# Exploring a nanobody interface with a DUF5405 protein

The starting design is a 112-residue nanobody modelled against a DUF5405 domain-containing protein from Bacillales. Its CDR1 loop lies along a target helix, with CDR3 and the framework touching nearby, while CDR2 spans that helix and a neighbouring loop. Every structure and binding outcome here is computed rather than measured.

Target sequence: MNNTILKSNKNTYFVKYPINAHCEAEEILGYPITQLNDKNAGMFTFRTLMYVGLKYAGKVVPMEQAGDIMQEVIADKGMEYFTNEISKAISKSLTQQNNNTYKHNNGKKR

Starting nanobody: EVQLVESGGGLVQAGGSLRLSCVASGITLEYRYVAWYRQPPGNERDWVATILLQLTFYADSVKGRFTVSRDNAKNTLYLQMNSLEPEDTATYYCWDSVEDIWGQGTLVTVSS

Residues are numbered sequentially along each chain, not by an antibody scheme. Each step makes one swap in the incumbent, the best design so far.

## 1. Y33D

Binder Y33, in CDR1, rests against target N84, S87 and K88, and hydrogen-bonds to N84 and, through its backbone, S91. Does Y33D impair binding?

Yes, predicted binding is impaired, and the incumbent stays. Aspartate keeps only the K88 contact and backbone bond, and the pose shifts, taking binder L53 off target T34 and L94. Burying a charge against this helix may be costly.

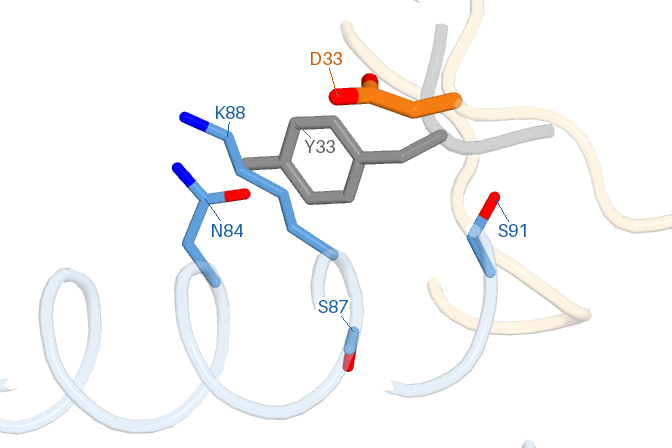
Y33D beside target N84, S87, K88 and S91, with the old side chain gray, the new one orange and target residues blue. The close-ups each come from a single predicted structure, whose polar contacts are dashed; the text follows the consensus of the predictions, so the two can differ.

## 2. S97Y

Binder S97, in CDR3, only grazes target K88 and S91. Would S97Y likely compromise the binder's hold?

Unlikely; the hold is predicted to tighten, and this variant becomes the incumbent. Tyrosine settles against target K88, probably because its ring can cover the lysine's hydrocarbon stem, which serine hardly reaches.

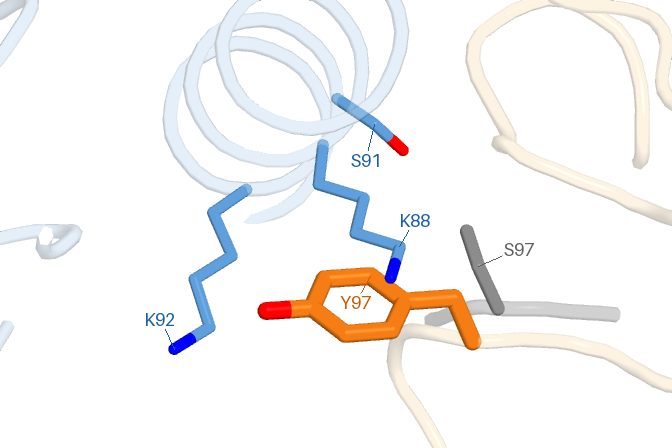
S97Y with target K88, S91 and K92.

## 3. L55F

Binder L55, in CDR2, sits against target loop residues L36 and N37. Does L55F represent an improvement in binding?

No, a large predicted regression, so leucine stays. No reliable pose emerges, leaving the cause uncertain, though a rigid ring may fit poorly beside the loop.

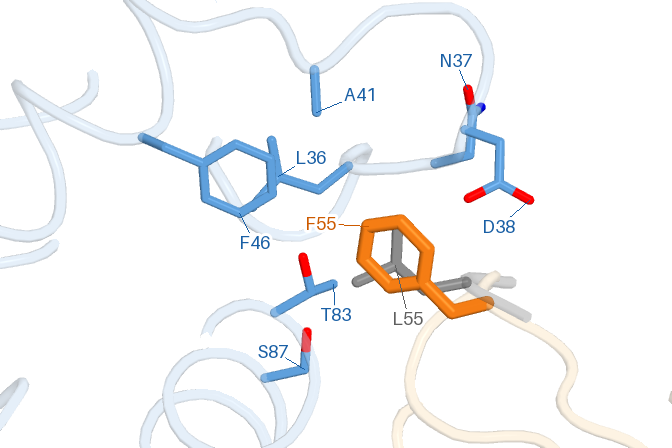
L55F near target L36, N37, D38 and A41.

## 4. Y31R

Binder Y31, in CDR1, touches target L94 and N98, and its backbone hydrogen-bonds to S91. Does Y31R render the binder less effective?

No, it is predicted to be about equally effective, and the incumbent stands. Arginine keeps only the L94 contact, while binder D60 comes near the like-charged target E80. Arginine's long stem may substitute for the ring against leucine.

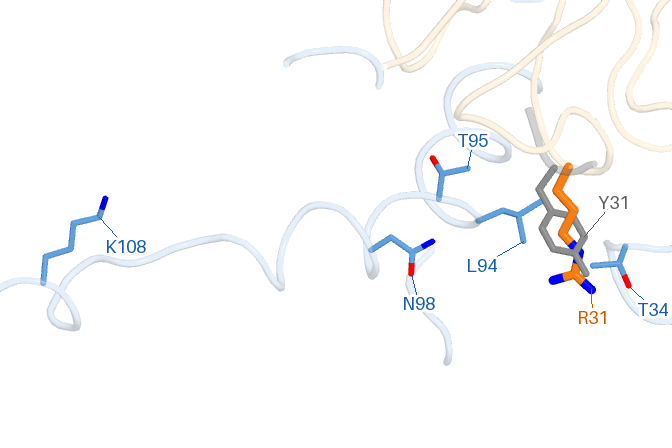
Y31R among target T34, L94, T95 and N98.

## 5. L53R

Binder L53, in CDR2, bridges target T34 and L36 in the loop and L94 in the helix. Does L53R impair binding?

Yes, predicted binding is severely impaired, and the swap is dropped. The variant cannot be placed with confidence. A long, charged side chain plausibly suits this largely nonpolar junction poorly.

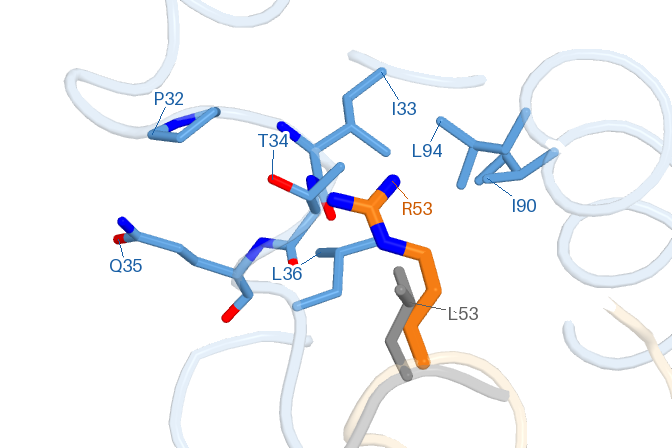
L53R laid onto the earlier design's pose, near target T34, L36, I90 and L94.

## 6. Y97W

Binder Y97 leans on target K88. Would Y97W likely compromise the hold?

Yes, the predicted hold is far weaker, so tyrosine remains. There is no trustworthy pose to inspect, but the larger double ring may not fit where tyrosine does.

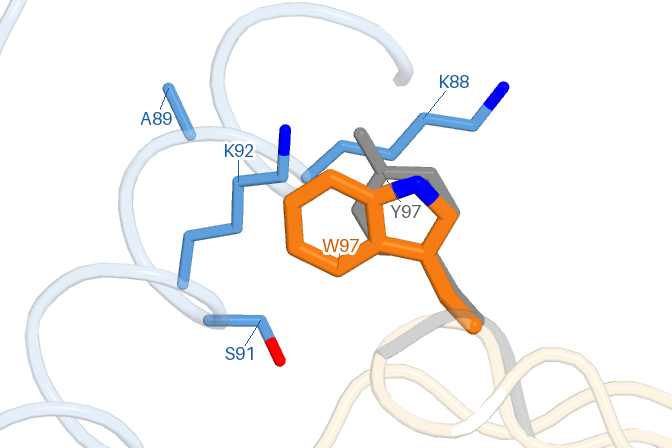
Y97W laid onto the earlier design's pose, beside target K88, A89, S91 and K92.

## 7. Y33A

Binder Y33 still covers target N84, S87 and K88, with hydrogen bonds to N84 and S91. Does Y33A represent an improvement?

No; predicted binding is about the same, and the incumbent keeps tyrosine. Alanine retains the S87 contact and the backbone bond to S91. Binder T50 and Y97 now hydrogen-bond to target N84, and binder F57 meets target F46, which may compensate for the missing ring.

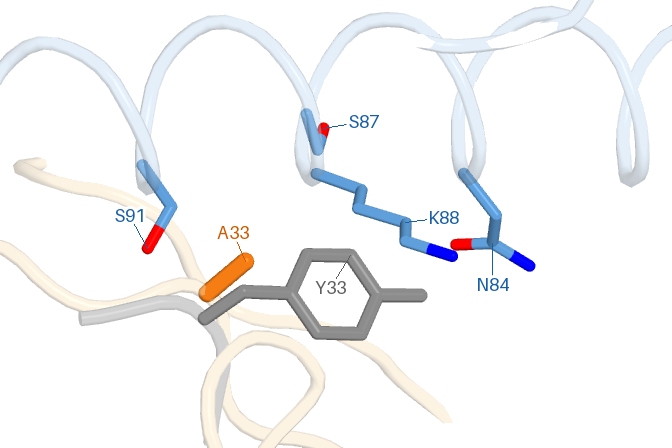
Y33A facing target N84, S87, K88 and S91.

## 8. L52F

Binder L52, in CDR2, lies on target helix residues S87, I90 and S91. Does L52F render the binder less effective?

No, it is predicted to be more effective, making this the new incumbent. Phenylalanine keeps those contacts and reaches target L94, while binder Y31 gains target T34. The ring probably covers the helix's hydrophobic patch more fully.

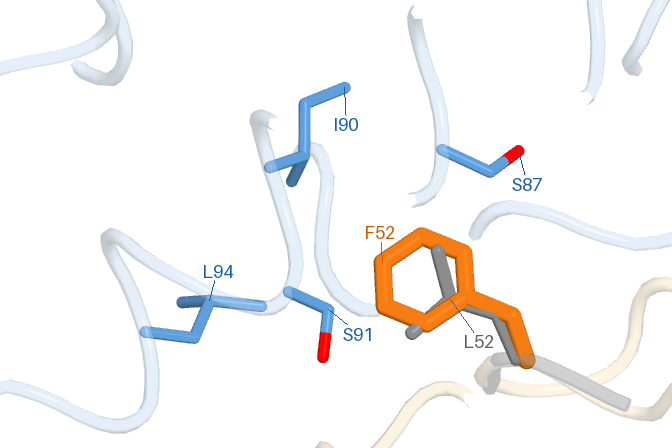
L52F against target S87, I90, S91 and L94.

## 9. Y33Q

In this incumbent too, binder Y33 contacts target N84, S87 and K88 and bonds to N84 and S91. Does Y33Q impair binding?

Yes, predicted binding falls sharply, and tyrosine stays. Glutamine keeps both bonds and the S87 contact, and trades packing against K88 for a bond to its backbone. Binder L55 also gains target A41. These contacts do not explain the loss, though glutamine, like aspartate, may pay heavily for shedding water here.

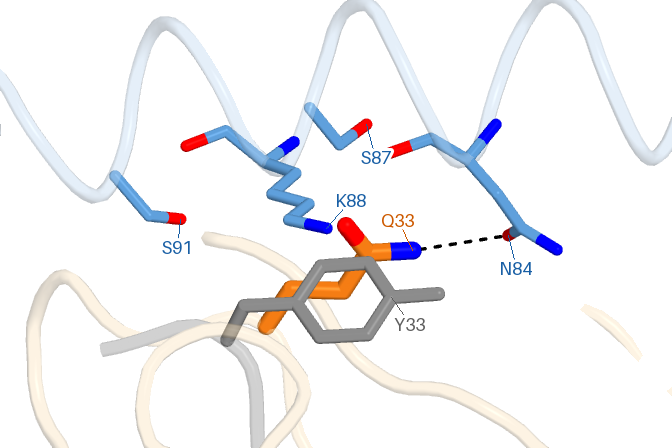
Y33Q with target N84, S87, K88 and S91.

## 10. Y97A

Binder Y97 again rests on target K88. Would Y97A likely compromise the hold?

Yes, a weaker hold is predicted, and the incumbent stands. Alanine still touches K88, as binder W95 now does, and binder V98 meets target S91 and K92. These gains apparently cannot replace the ring's broad surface.

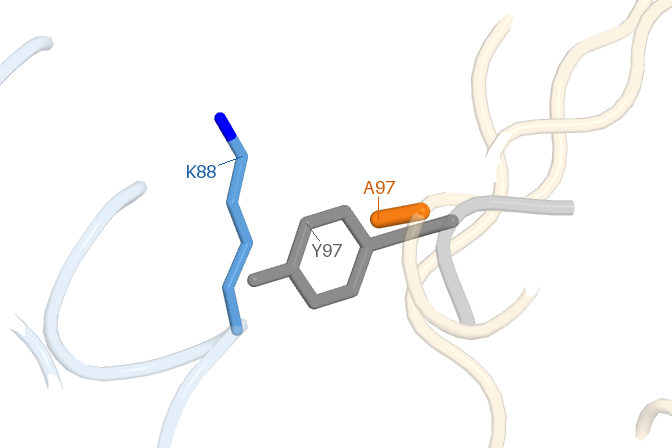
Y97A beside target K88.

## 11. Y97I

Y97I puts a branched aliphatic side chain in place of the binder's ring against target K88. Does this represent an improvement?

No, a large predicted regression, and it is discarded. No dependable pose is found. The position seems to need a particular shape more than hydrophobicity alone.

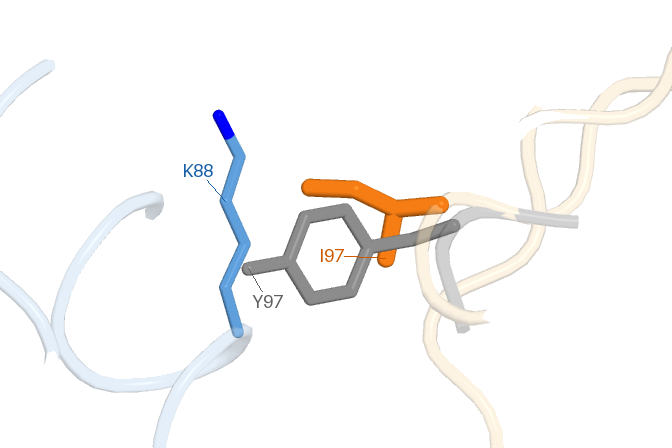
Y97I near target K88.

## 12. V98D

Binder V98, in CDR3, just brushes target S91, K92 and T95. Does V98D render the binder less effective?

No, it is about equally effective in the prediction, so valine is retained. Aspartate hydrogen-bonds to target S91 and T95, makes a backbone bond to K92, and lies against K92 and T95. However, binder Y31 loses its backbone bond to target S91. That loss and the cost of dehydrating a charge may cancel the gains.

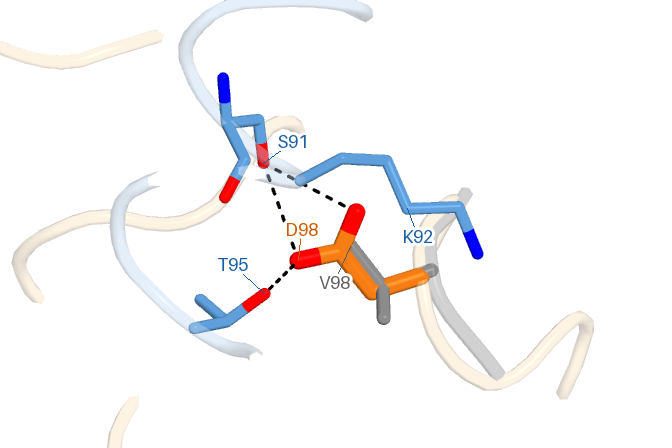
V98D with target S91, K92 and T95.

## 13. R32H

Binder R32, in CDR1, touches target T95. Does R32H impair binding?

No, it improves predicted binding, and the variant becomes the incumbent. Histidine keeps the T95 contact, and binder V98 settles onto target S91. The compact ring may let CDR3 sit closer, though the contacts offer only a thin explanation.

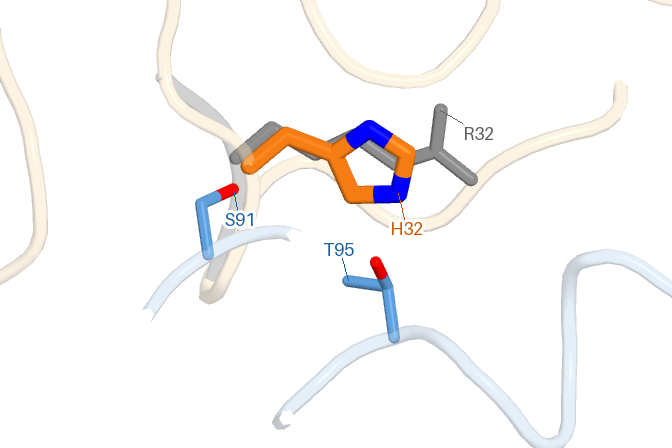
R32H beside target S91 and T95.

## 14. Y31S

Binder Y31 now spans target T34 and L94, with its backbone bonded to S91. Would Y31S likely compromise the hold?

Yes, the predicted hold is much weaker, so tyrosine stays. Serine keeps the bond and the L94 contact but loses T34. Binder L53 leaves target L36, while binder W95 gains target K88. Since arginine is tolerated in step 4, side-chain size probably matters more here than aromaticity.

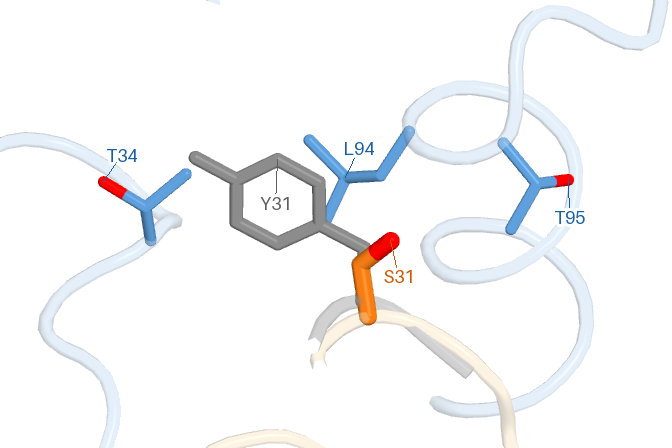
Y31S among target T34, L94 and T95.

## 15. Y97R

Binder Y97 offers target K88 an uncharged ring. Does Y97R represent an improvement?

No, a steep predicted regression, and the incumbent remains. Arginine still contacts K88 but brings its own positive charge close, and binder V98 slips off target S91. Repulsion likely adds to the cost of losing tyrosine's fit.

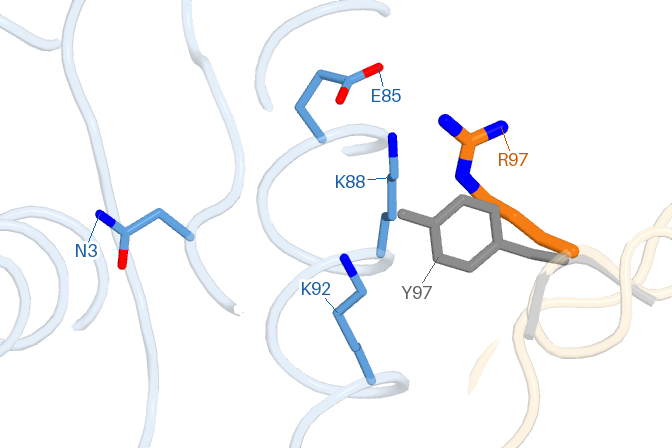
Y97R near target E85, K88 and K92.

## 16. L55F

Binder L55 still touches target L36 and N37, but the incumbent has acquired F52 and H32 since step 3. Does L55F render this binder less effective?

Yes, it is predicted to be less effective, and leucine is kept. Phenylalanine retains both contacts and adds target A41. However, the backbone bonds from binder Q54 to target L36 and binder T56 to target D38 vanish, as does binder L53's contact with L36. The extra bulk seems to pry the loops apart.

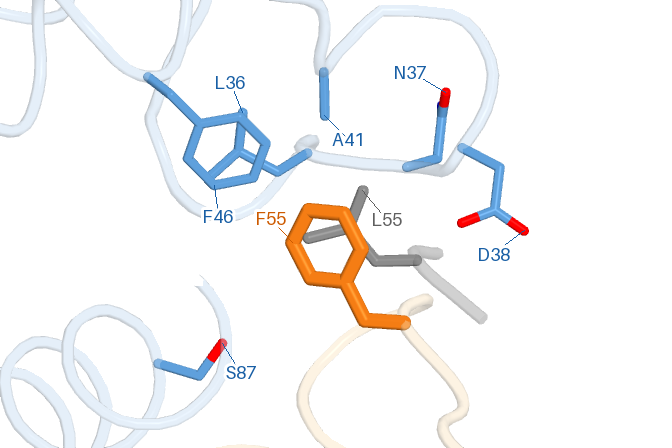
L55F with target L36, N37, D38 and A41.

## 17. Q54I

Binder Q54, in CDR2, hydrogen-bonds backbone to backbone with target L36 and rests against N37. Does Q54I impair binding?

Yes, predicted binding is greatly impaired, and glutamine stays. Isoleucine touches both residues but loses the backbone bond. Binder L55 leaves target N37, and binder T56 loses its bonds to target D38. Branching next to the backbone may distort CDR2 enough to break the pairing.

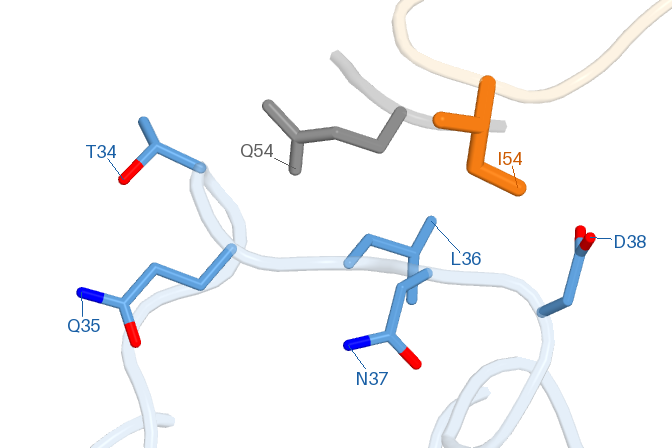
Q54I beside target L36, N37 and D38.

## What this target wants from a binder

The best design carries S97Y, L52F and R32H. It is predicted to bind far better than the start, with a confidently modelled interface.

Final nanobody: EVQLVESGGGLVQAGGSLRLSCVASGITLEYHYVAWYRQPPGNERDWVATIFLQLTFYADSVKGRFTVSRDNAKNTLYLQMNSLEPEDTATYYCWDYVEDIWGQGTLVTVSS

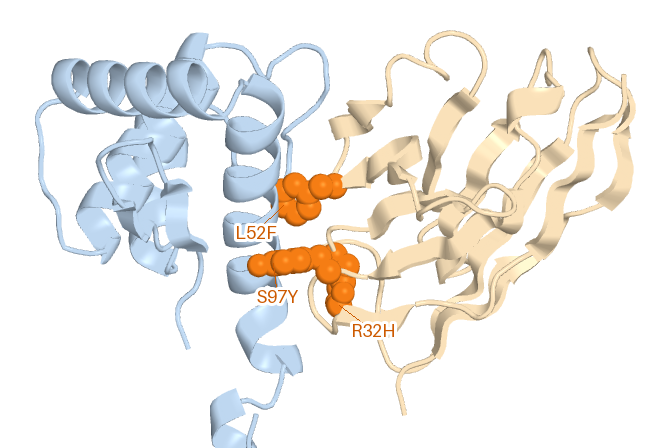
The whole final complex, with the target pale blue, the binder pale orange and side chains that differ from the start as orange spheres.

Along the target helix, the predictions favor well-fitted rings: binder F52 over target I90 and L94, binder H32 against target T95, and binder Y97 against target K88. Position 97 is particularly selective, with serine, alanine, isoleucine, tryptophan and arginine all faring worse.

Binder position 31 appears to need a large side chain near target L94, accepting tyrosine or arginine but not serine. Position 33 accepts tyrosine or alanine, while aspartate and glutamine are disfavored. Extra hydrogen bonds from aspartate at position 98 bring no predicted gain.

At the target loop, the predictions favor keeping binder L53, Q54, L55 and T56, preserving the hydrogen bonds to target L36 and D38. They argue against arginine's length and charge at 53, isoleucine's branching at 54 and phenylalanine's bulk at 55.